Scientist: What stands out on this target is a tyrosine-phenylalanine pair on a helix, running straight into a proline, a glycine and an arginine. The target is a DUF952 domain-containing protein from Chloroflexota, and the binder is an 82-residue minibinder. Here are the two sequences.

Target: MIYHITTRAEWEGQAGAAEYAPSAYETEGFIHCCDRHQLETVGNRYFPGRKDLVALAILPTKLESETRYERSGDERFPHIYGPINKGAISTATGVQCNADGLFDGAFAEL

Starting binder: RSLENLSPAERRRERERRRRRRRRRRRRRFKARLREFKERARAVPDPAKRRRILRLLKAQEGEDDHVPMHQFFESILQLIAQ

The predicted pose of the binder on its target:
Amino acid sequence: MIYHITTRAEWEGQAGAAEYAPSAYETEGFIHCCDRHQLETVGNRYFPGRKDLVALAILPTKLESETRYERSGDERFPHIYGPINKGAISTATGVQCNADGLFDGAFAEL
Amino acid sequence: RSLENLSPAERRRERERRRRRRRRRRRRRFKARLREFKERARAVPDPAKRRRILRLLKAQEGEDDHVPMHQFFESILQLIAQ
């Protein structure tokens, strides 16, 4: 299971499509994902203060697009090189920061 | 741009070179946006909020291809606006 964090607006705006890709995919060339244990760090580092997030749980064995684990610092992160077919998305869970703008415990049910 | 005239091994190598070039261009764009946002953050009146935002921006100064550039800067804009 790998995870992609997006916004409610972007996720719901593509509800009728067979595939999902964040708008930034067009300029970045891949979709940013992480492993389960990386979620709080990603949330705190890149999404501080956000209350409008959706965590997509993705089954890599069902993806039609290529996944590569690529290094950033001392960690490796899964990147998806193409849109995500919705059949590979297991769940879409609303997520928000706490009162301090942090995501400690925000992904406990995942 | 076309890979059709290359062997399979050459195609793999050319795809890897293209990926590296895209990553370098992405890092340059990110660093430029980071400088722009540091200037915006310095204008934040509240000292505690200003320091928090500058620390978040400074933490991204390493070469980090994992940063979701658009979402990160949208998050910073929302913090500035609060």

Scientist: The pair is Tyr46 and Phe47 of the target, followed by Pro48, Gly49 and Arg50. What meets them?

Colleague: Mostly the binder's third helix and the loop before it. Phe72 and Val67 rest against Tyr46, Leu79 against Pro48, and Gln78 and Ser75 reach Arg50. The first helix, rich in arginine, covers the target around Glu28. All of this is computed, structures and outcomes alike: nobody has made or tested any of these binders, so every effect on binding is a prediction.

Scientist: The starting binder is the first template, then. Take Glu74 to Trp, on the third helix. The glutamate only grazes the target's Arg50. What does a large aromatic do there?

Colleague: It comes out behind in the prediction, so the template keeps Glu74. Trp74 makes no more of Arg50 than the glutamate did, and Gln78 loses its packing against that arginine. New polar contacts from Arg19, Val67 and Gln71 don't make up for it. Perhaps a negative charge simply suits the neighborhood of a target arginine better than a neutral ring.

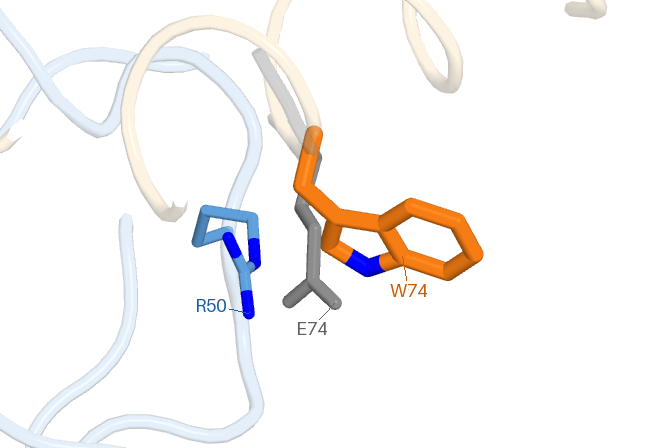
The binder's Glu74 to Trp substitution beside the target's Arg50, with the old side chain in gray, the new one in orange and the target in blue. Throughout, dashed lines are the polar contacts of just the one model drawn; the description keeps to bonds found in a majority of the models.

Scientist: Further along the same helix, Leu79 to Gln. The leucine sits against the target's Pro48. Could a polar side chain do as well?

Colleague: The substitution is expected to reduce affinity, and the template stays as it was. The Gln79 side chain does hydrogen-bond to the backbone of Pro48, but the greasy contact with the proline is gone, and Asp64 loses its hydrogen bond to the target's Ser72. The likely reason is that a nonpolar surface such as proline favors a nonpolar partner.

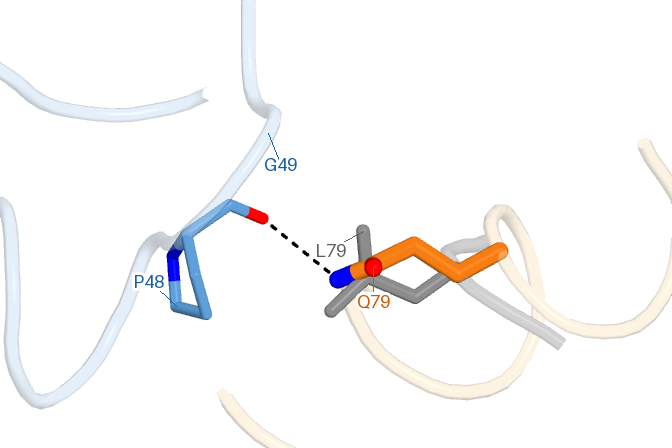
The binder's Leu79 to Gln substitution, with the target's Pro48 and Gly49.

Scientist: The next design has two substitutions on the third helix: Phe72 to Asn and Gln78 to Glu. Phe72 lies against the target's Tyr46, while Gln78 both hydrogen-bonds to Arg50 and packs against it.

Colleague: A large predicted loss, and neither change is kept. The model can't place the altered binder reliably, so there are no new contacts to read. Asparagine is small and polar, a poor stand-in for an aromatic ring against a tyrosine, which may be part of the trouble. The two changes came together, though, so this design can't divide the blame.

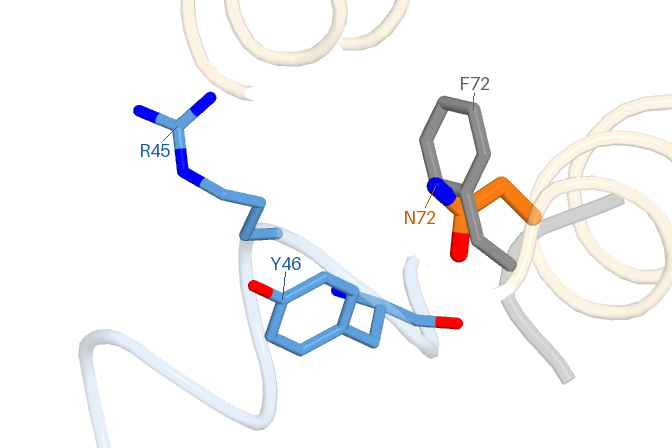
The binder's Phe72 to Asn substitution, with the target's Arg45 and Tyr46.

Scientist: Now a subtle one in the loop before the third helix: Val67 to Ile. The valine touches Tyr46, and isoleucine adds just one carbon.

Colleague: Even so, the prediction puts it behind the template, which keeps its valine. Ile67 still touches Tyr46, and its backbone gains a hydrogen bond to the target's His32, so the contacts don't explain the loss. One possibility is that the space there is already well filled by valine.

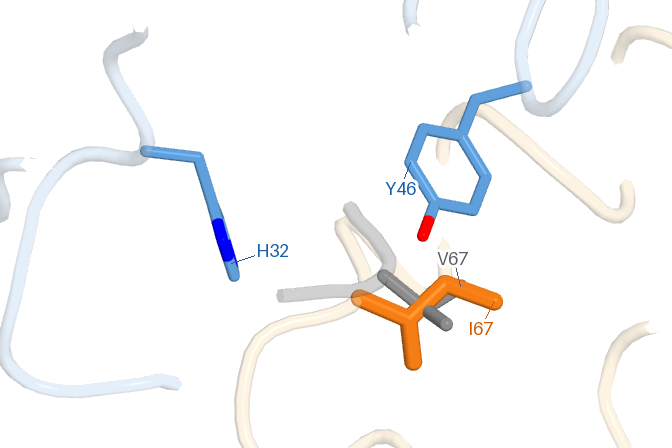
The binder's Val67 to Ile substitution, with the target's His32 and Tyr46.

Scientist: Another pair: Glu16 to Gly on the first helix, together with Gln78 to Trp on the third. Glu16 has no steady contact with the target. Gln78 is the residue holding Arg50.

Colleague: A predicted loss, so both positions revert. Trp78 only skims Gly49 and Arg50, and the hydrogen bond to Arg50 disappears, as does Asp64's bond to Ser72. Tryptophan can't easily replace the polar grip of a glutamine on an arginine. Still, glycine tends to loosen helices, so Glu16 to Gly could also contribute.

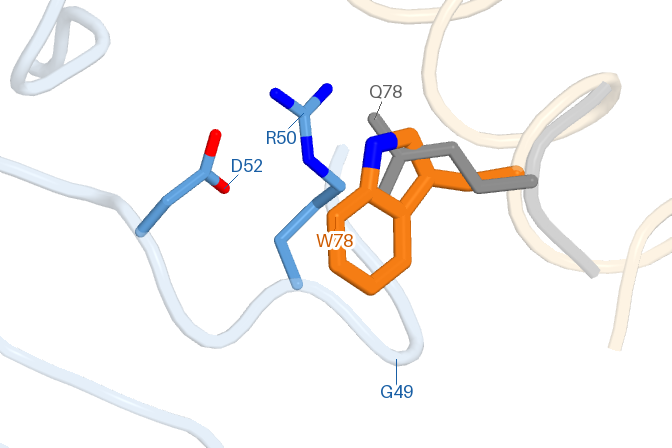
The binder's Gln78 to Trp substitution, with the target's Gly49, Arg50 and Asp52.

Scientist: Back to Phe72, this time alone: Phe72 to Tyr. The ring that rests on Tyr46 stays, and a hydroxyl is added.

Colleague: That one hydroxyl is expected to reduce affinity greatly. The template holds on to Phe72. No dependable placement comes out of the model, so the new contacts are unknown. The added group is polar and needs room, and this spot may offer neither a partner nor the space.

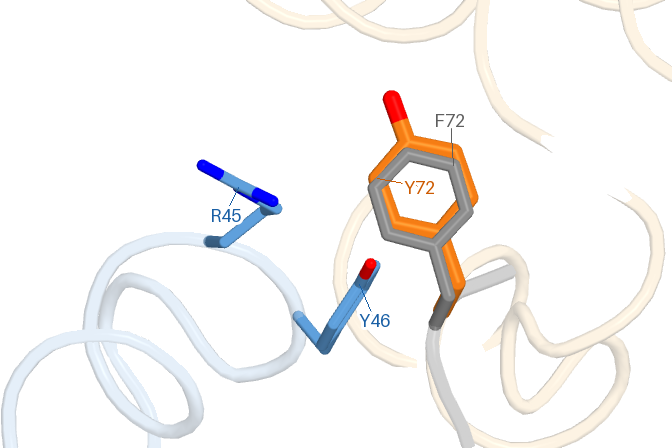
The binder's Phe72 to Tyr substitution, with the target's Arg45 and Tyr46.

Scientist: At the start of the third helix, Met69 to Ala. Met69 hydrogen-bonds to the target's Glu28 through its backbone, so does the side chain matter?

Colleague: It seems to: the design falls behind, and methionine stays in the template. Ala69 is left with only a faint contact to Glu28. Elsewhere, Arg26 loses its salt bridge with Glu28, Gln60 its hydrogen bond to the backbone of Arg45, and Asp64 its bond to Ser72. Alanine may be too small to keep this part of the binder in place.

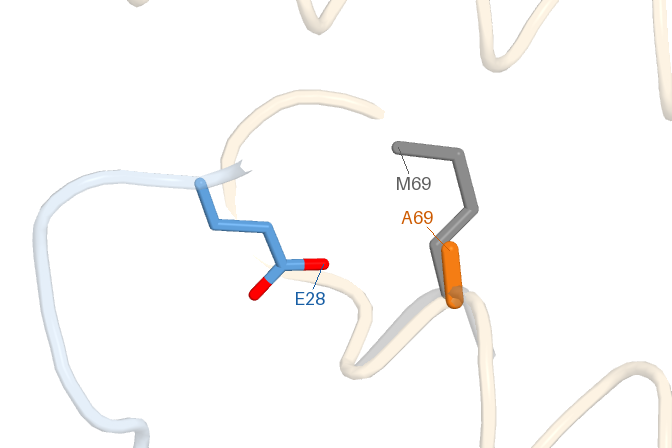
The binder's Met69 to Ala substitution, with the target's Glu28.

Scientist: Two more together: Glu16 to Tyr on the first helix and Leu56 to Trp on the second. Glu16 touches nothing steadily, and Leu56 sits against Pro48.

Colleague: The predicted loss is large, and the template is unchanged. The binder again has no trustworthy placement. Tryptophan is much bulkier than leucine and may not fit against Pro48, but the tyrosine at position 16 arrived with it, so the cause stays open.

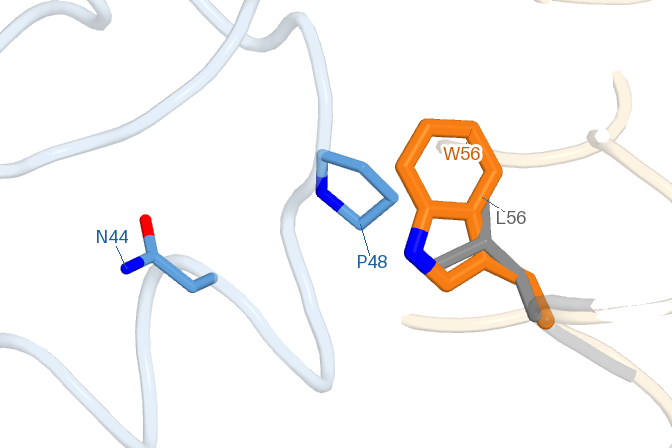
The binder's Leu56 to Trp substitution, with the target's Asn44 and Pro48.

Scientist: Val67 once more, now to Leu. It is the same size as isoleucine but branches differently, and the valine it replaces touches Tyr46.

Colleague: It fares far worse than the template in the prediction, so valine remains. The model finds no reliable position for the binder, which leaves no contacts to compare. Along with the isoleucine result, this suggests that a larger aliphatic side chain is poorly tolerated here, whichever way it branches.

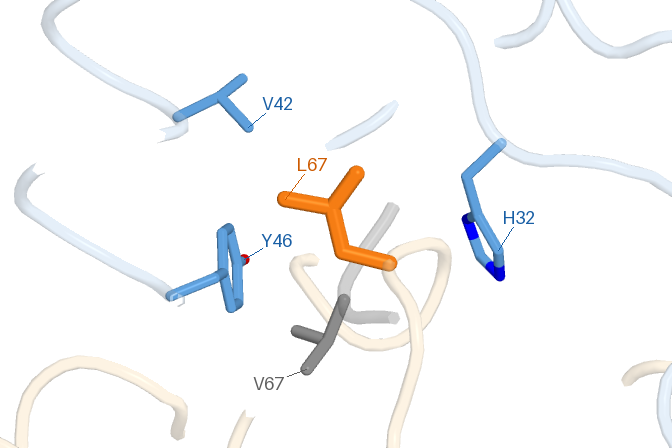
The binder's Val67 to Leu substitution, with the target's His32, Val42 and Tyr46.

Scientist: And position 69 again: Met69 to Ile. The methionine's listed contact is its backbone hydrogen bond to Glu28. What does a stiffer, branched side chain do?

Colleague: It is expected to enhance affinity, and Ile69 joins the template. The backbone bond to Glu28 is kept, and the side chain of His66 gains a hydrogen bond to the backbone of the target's Cys33. Isoleucine keeps the nonpolar bulk that alanine lacks, which may help, though the contacts don't fully account for the gain.

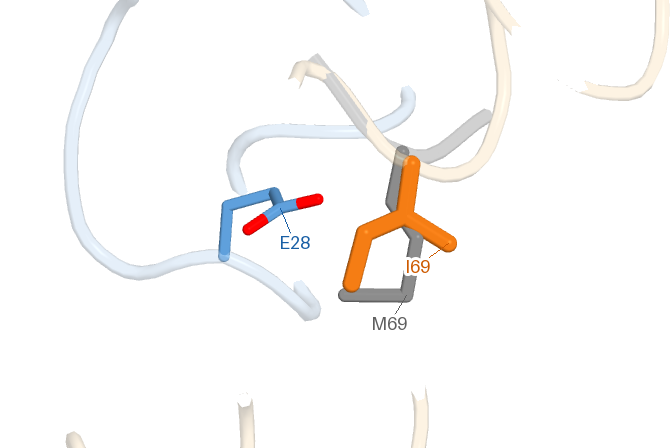
The binder's Met69 to Ile substitution, with the target's Glu28.

Scientist: From that template, Arg26 to His on the first helix and Gln71 to Ala on the third. Arg26 forms a salt bridge with Glu28 and a hydrogen bond to His32. Gln71 lies against Phe47.

Colleague: Together they come out ahead, and both are carried forward. His26 touches Glu28, Phe30 and His32, while Ala71 still meets Phe47. Nearby, the Arg22 side chain now hydrogen-bonds to the backbone of Gly29 and reaches Tyr81, and Arg23 meets Glu70. A histidine ring is a natural neighbor for Phe30, and being smaller than arginine it may leave more room for Arg22 and Arg23. This design alone doesn't show which substitution helps.

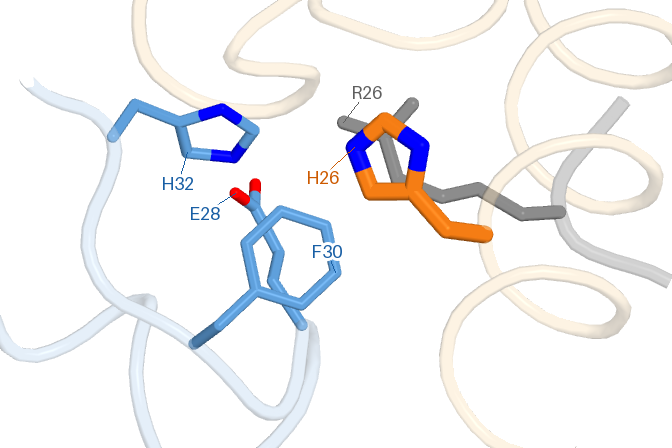
The binder's Arg26 to His substitution, with the target's Glu28, Phe30 and His32.

Scientist: Something away from the interface: Glu39 to Ala, on the first helix. Glu39 has no steady contact with the target.

Colleague: The prediction barely separates it from the template, which keeps Glu39. Ala39 has no steady contact either. A residue that doesn't meet the target has little direct say in binding, which fits.

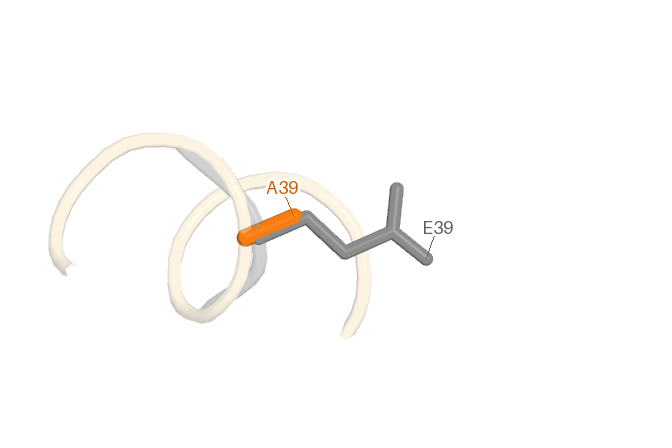
The binder's Glu39 to Ala substitution, with no target residue close enough to be drawn.

Scientist: Next, Arg52 to Leu on the second helix with Ile69 to Leu on the third. Arg52 just brushes the target's Asp100 and Gly101, and Ile69 keeps the backbone bond to Glu28.

Colleague: A large predicted loss; Arg52 and Ile69 both stay. The binder can't be placed with any assurance. Removing a positive charge near Asp100 is unlikely to help, and leucine may fit less well than isoleucine at position 69, but the design doesn't tell these apart.

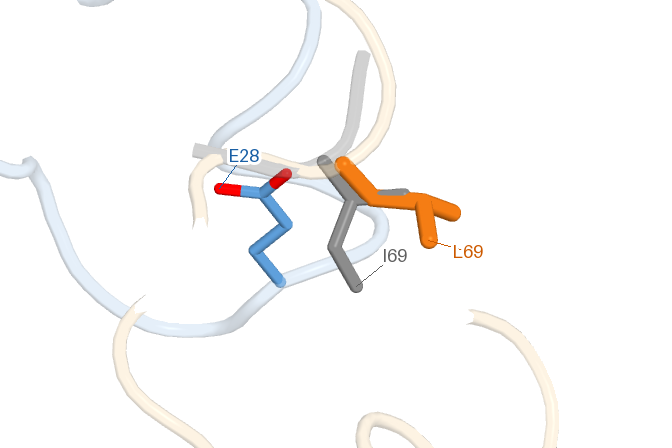
The binder's Ile69 to Leu substitution, with the target's Glu28.

Scientist: In the loop after the second helix, Glu63 to His. Glu63 has a salt bridge with the target's Arg45, so this gives up a charge pair.

Colleague: Yet it is a predicted gain, and His63 enters the template. The histidine packs against Arg45, and its backbone hydrogen-bonds to Ser72. Val67 gains a backbone bond to His32 and Ile69 now touches Glu28, while His66 loses its own backbone bond to His32. The flat ring can lie against an arginine side chain, which may, with the new backbone bond, outweigh the lost salt bridge.

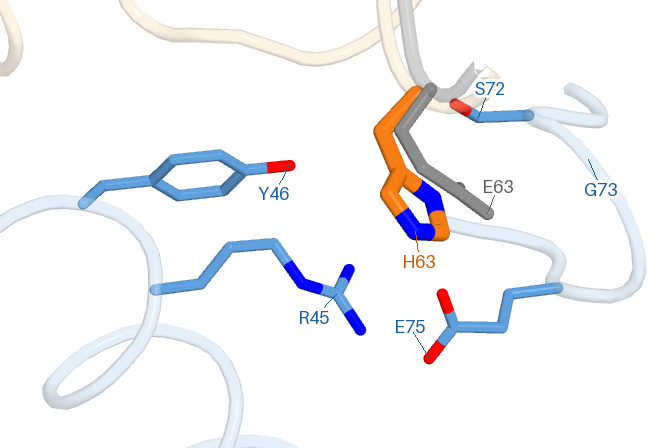
The binder's Glu63 to His substitution, with the target's Arg45, Tyr46, Ser72, Gly73 and Glu75.

Scientist: Then His26 to Val, which tests the histidine on its own. His26 touches Glu28 and Phe30 and hydrogen-bonds to His32.

Colleague: Valine is expected to reduce affinity, so His26 stays. Val26 keeps only the contact with Glu28. Arg19 no longer packs against Arg68, Arg22 drops its bond to the backbone of Gly29, and Arg23 leaves Glu70, despite new contacts from His66. Valine has neither a ring for Phe30 nor a polar group for His32, which probably matters.

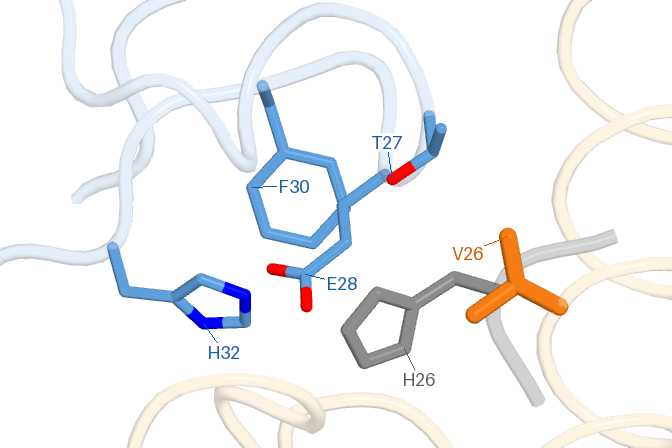
The binder's His26 to Val substitution, with the target's Thr27, Glu28, Phe30 and His32.

Scientist: What about His26 to Arg, restoring the original residue, along with Ala59 to Gly on the second helix? Ala59 makes no steady contact.

Colleague: It lands far behind the template, and neither change is adopted. Arg26 recovers the salt bridge with Glu28 and still touches Phe30, but the bond to His32 goes, and Arg22 loses its hold on Gly29. Glycine may also loosen the second helix, so the size of the drop can't be pinned on arginine.

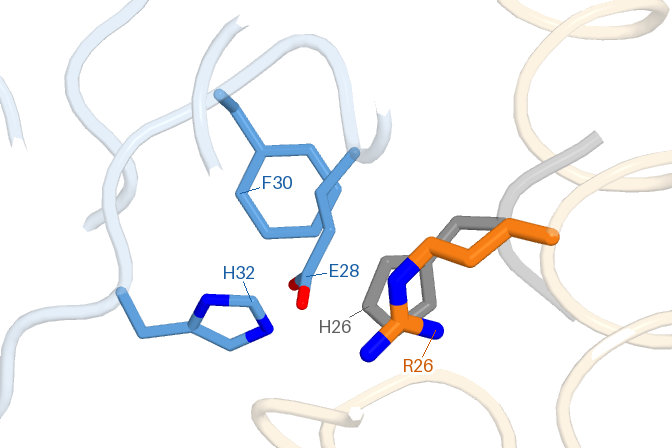
The binder's His26 to Arg substitution, drawn from the design that also changes Ala59, with the target's Glu28, Phe30 and His32.

Scientist: The same His26 to Arg, now with Arg52 to Phe. Arg52 lightly touches Pro48, Asp100 and Gly101.

Colleague: Again a large predicted loss, and the template is untouched. Arg26 has its salt bridge with Glu28 but loses Phe30 and His32, and Phe52 moves onto the target's Leu102. Arg19 gives up its salt bridge with Glu66, and Arg22 its bond to Gly29. One salt bridge seems not to repay those losses, though the share due to Phe52 is unknown.

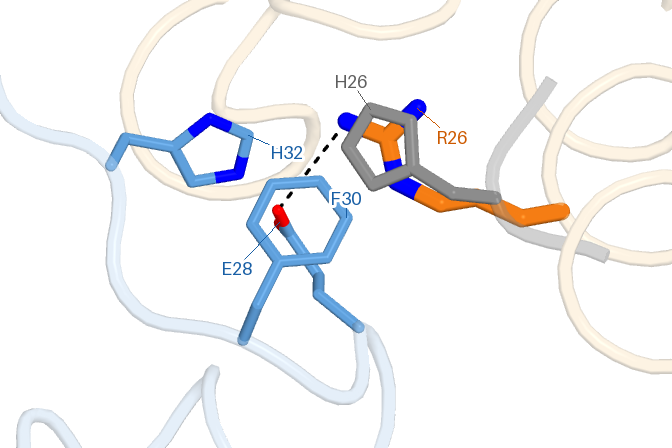
The binder's His26 to Arg substitution, drawn from the design that also changes Arg52, with the target's Glu28, Phe30 and His32.

Scientist: And His26 to Arg with Arg17 to Glu, also on the first helix? Arg17 has no steady contact.

Colleague: This one is behind as well, by a plain margin rather than a large one, and the template keeps His26 and Arg17. Arg26 pairs with Glu28 and touches Phe30, but the His32 bond is missing, as are Arg22's bond to Gly29 and Arg23's contact with Glu70. Glu17 touches nothing steadily. A larger arginine at 26 may crowd its neighbors, though Glu17 could play a part.

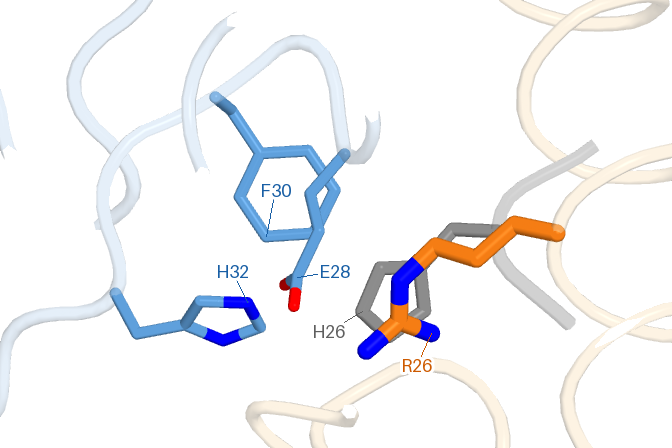
The binder's His26 to Arg substitution, drawn from the design that also changes Arg17, with the target's Glu28, Phe30 and His32.

Scientist: So which design is best overall?

Colleague: The template as it now stands, with Met69 to Ile, Arg26 to His, Gln71 to Ala and Glu63 to His. It is predicted to be far better than the starting binder.

Final binder: RSLENLSPAERRRERERRRRRRRRRHRRRFKARLREFKERARAVPDPAKRRRILRLLKAQEGHDDHVPIHAFFESILQLIAQ

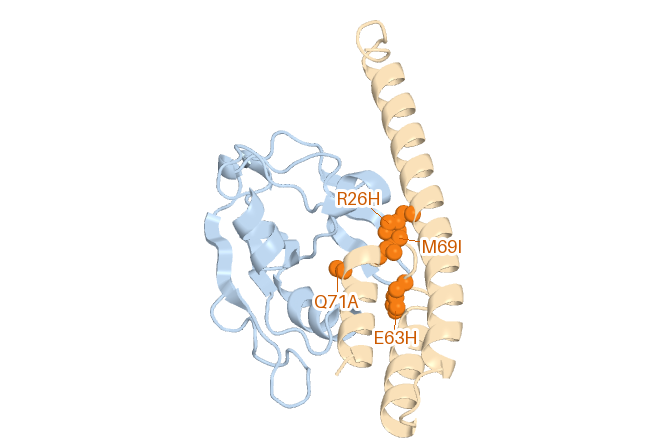
The whole final complex, with the target in pale blue, the binder in pale orange and the side chains that differ from the start as orange spheres.

Scientist: What does this target want from a binder, then?

Colleague: Around Tyr46 and Pro48, the predictions favor nonpolar side chains of the right size. Phe72 should stay phenylalanine, since even tyrosine costs a great deal. Val67 should stay valine, because both larger aliphatics lose. Leu79 suits Pro48 better than glutamine does, and Leu56 probably belongs there too, though its tryptophan came with another change.

Scientist: And near Glu28 and Arg50?

Colleague: At 69, isoleucine beats methionine, and alanine falls short; leucine was only seen alongside another substitution. At 26, histidine beats valine outright, and arginine trails in three designs, each with a second change. So a salt bridge to Glu28 isn't enough if it costs the contacts around it. For Arg50, a polar Gln78 looks sensible, though neither replacement was tried alone, and Glu74 is better than tryptophan. At 63, histidine against Arg45 is favored over glutamate. Whether Ala71 helps is unresolved.

Scientist: And what should be avoided?

Colleague: Extra bulk at 67, a hydroxyl at 72, polarity at 79, and trading away the arginines of the first helix, whose contacts with Gly29, Glu66 and Glu70 accompany the best prediction but were never tested directly.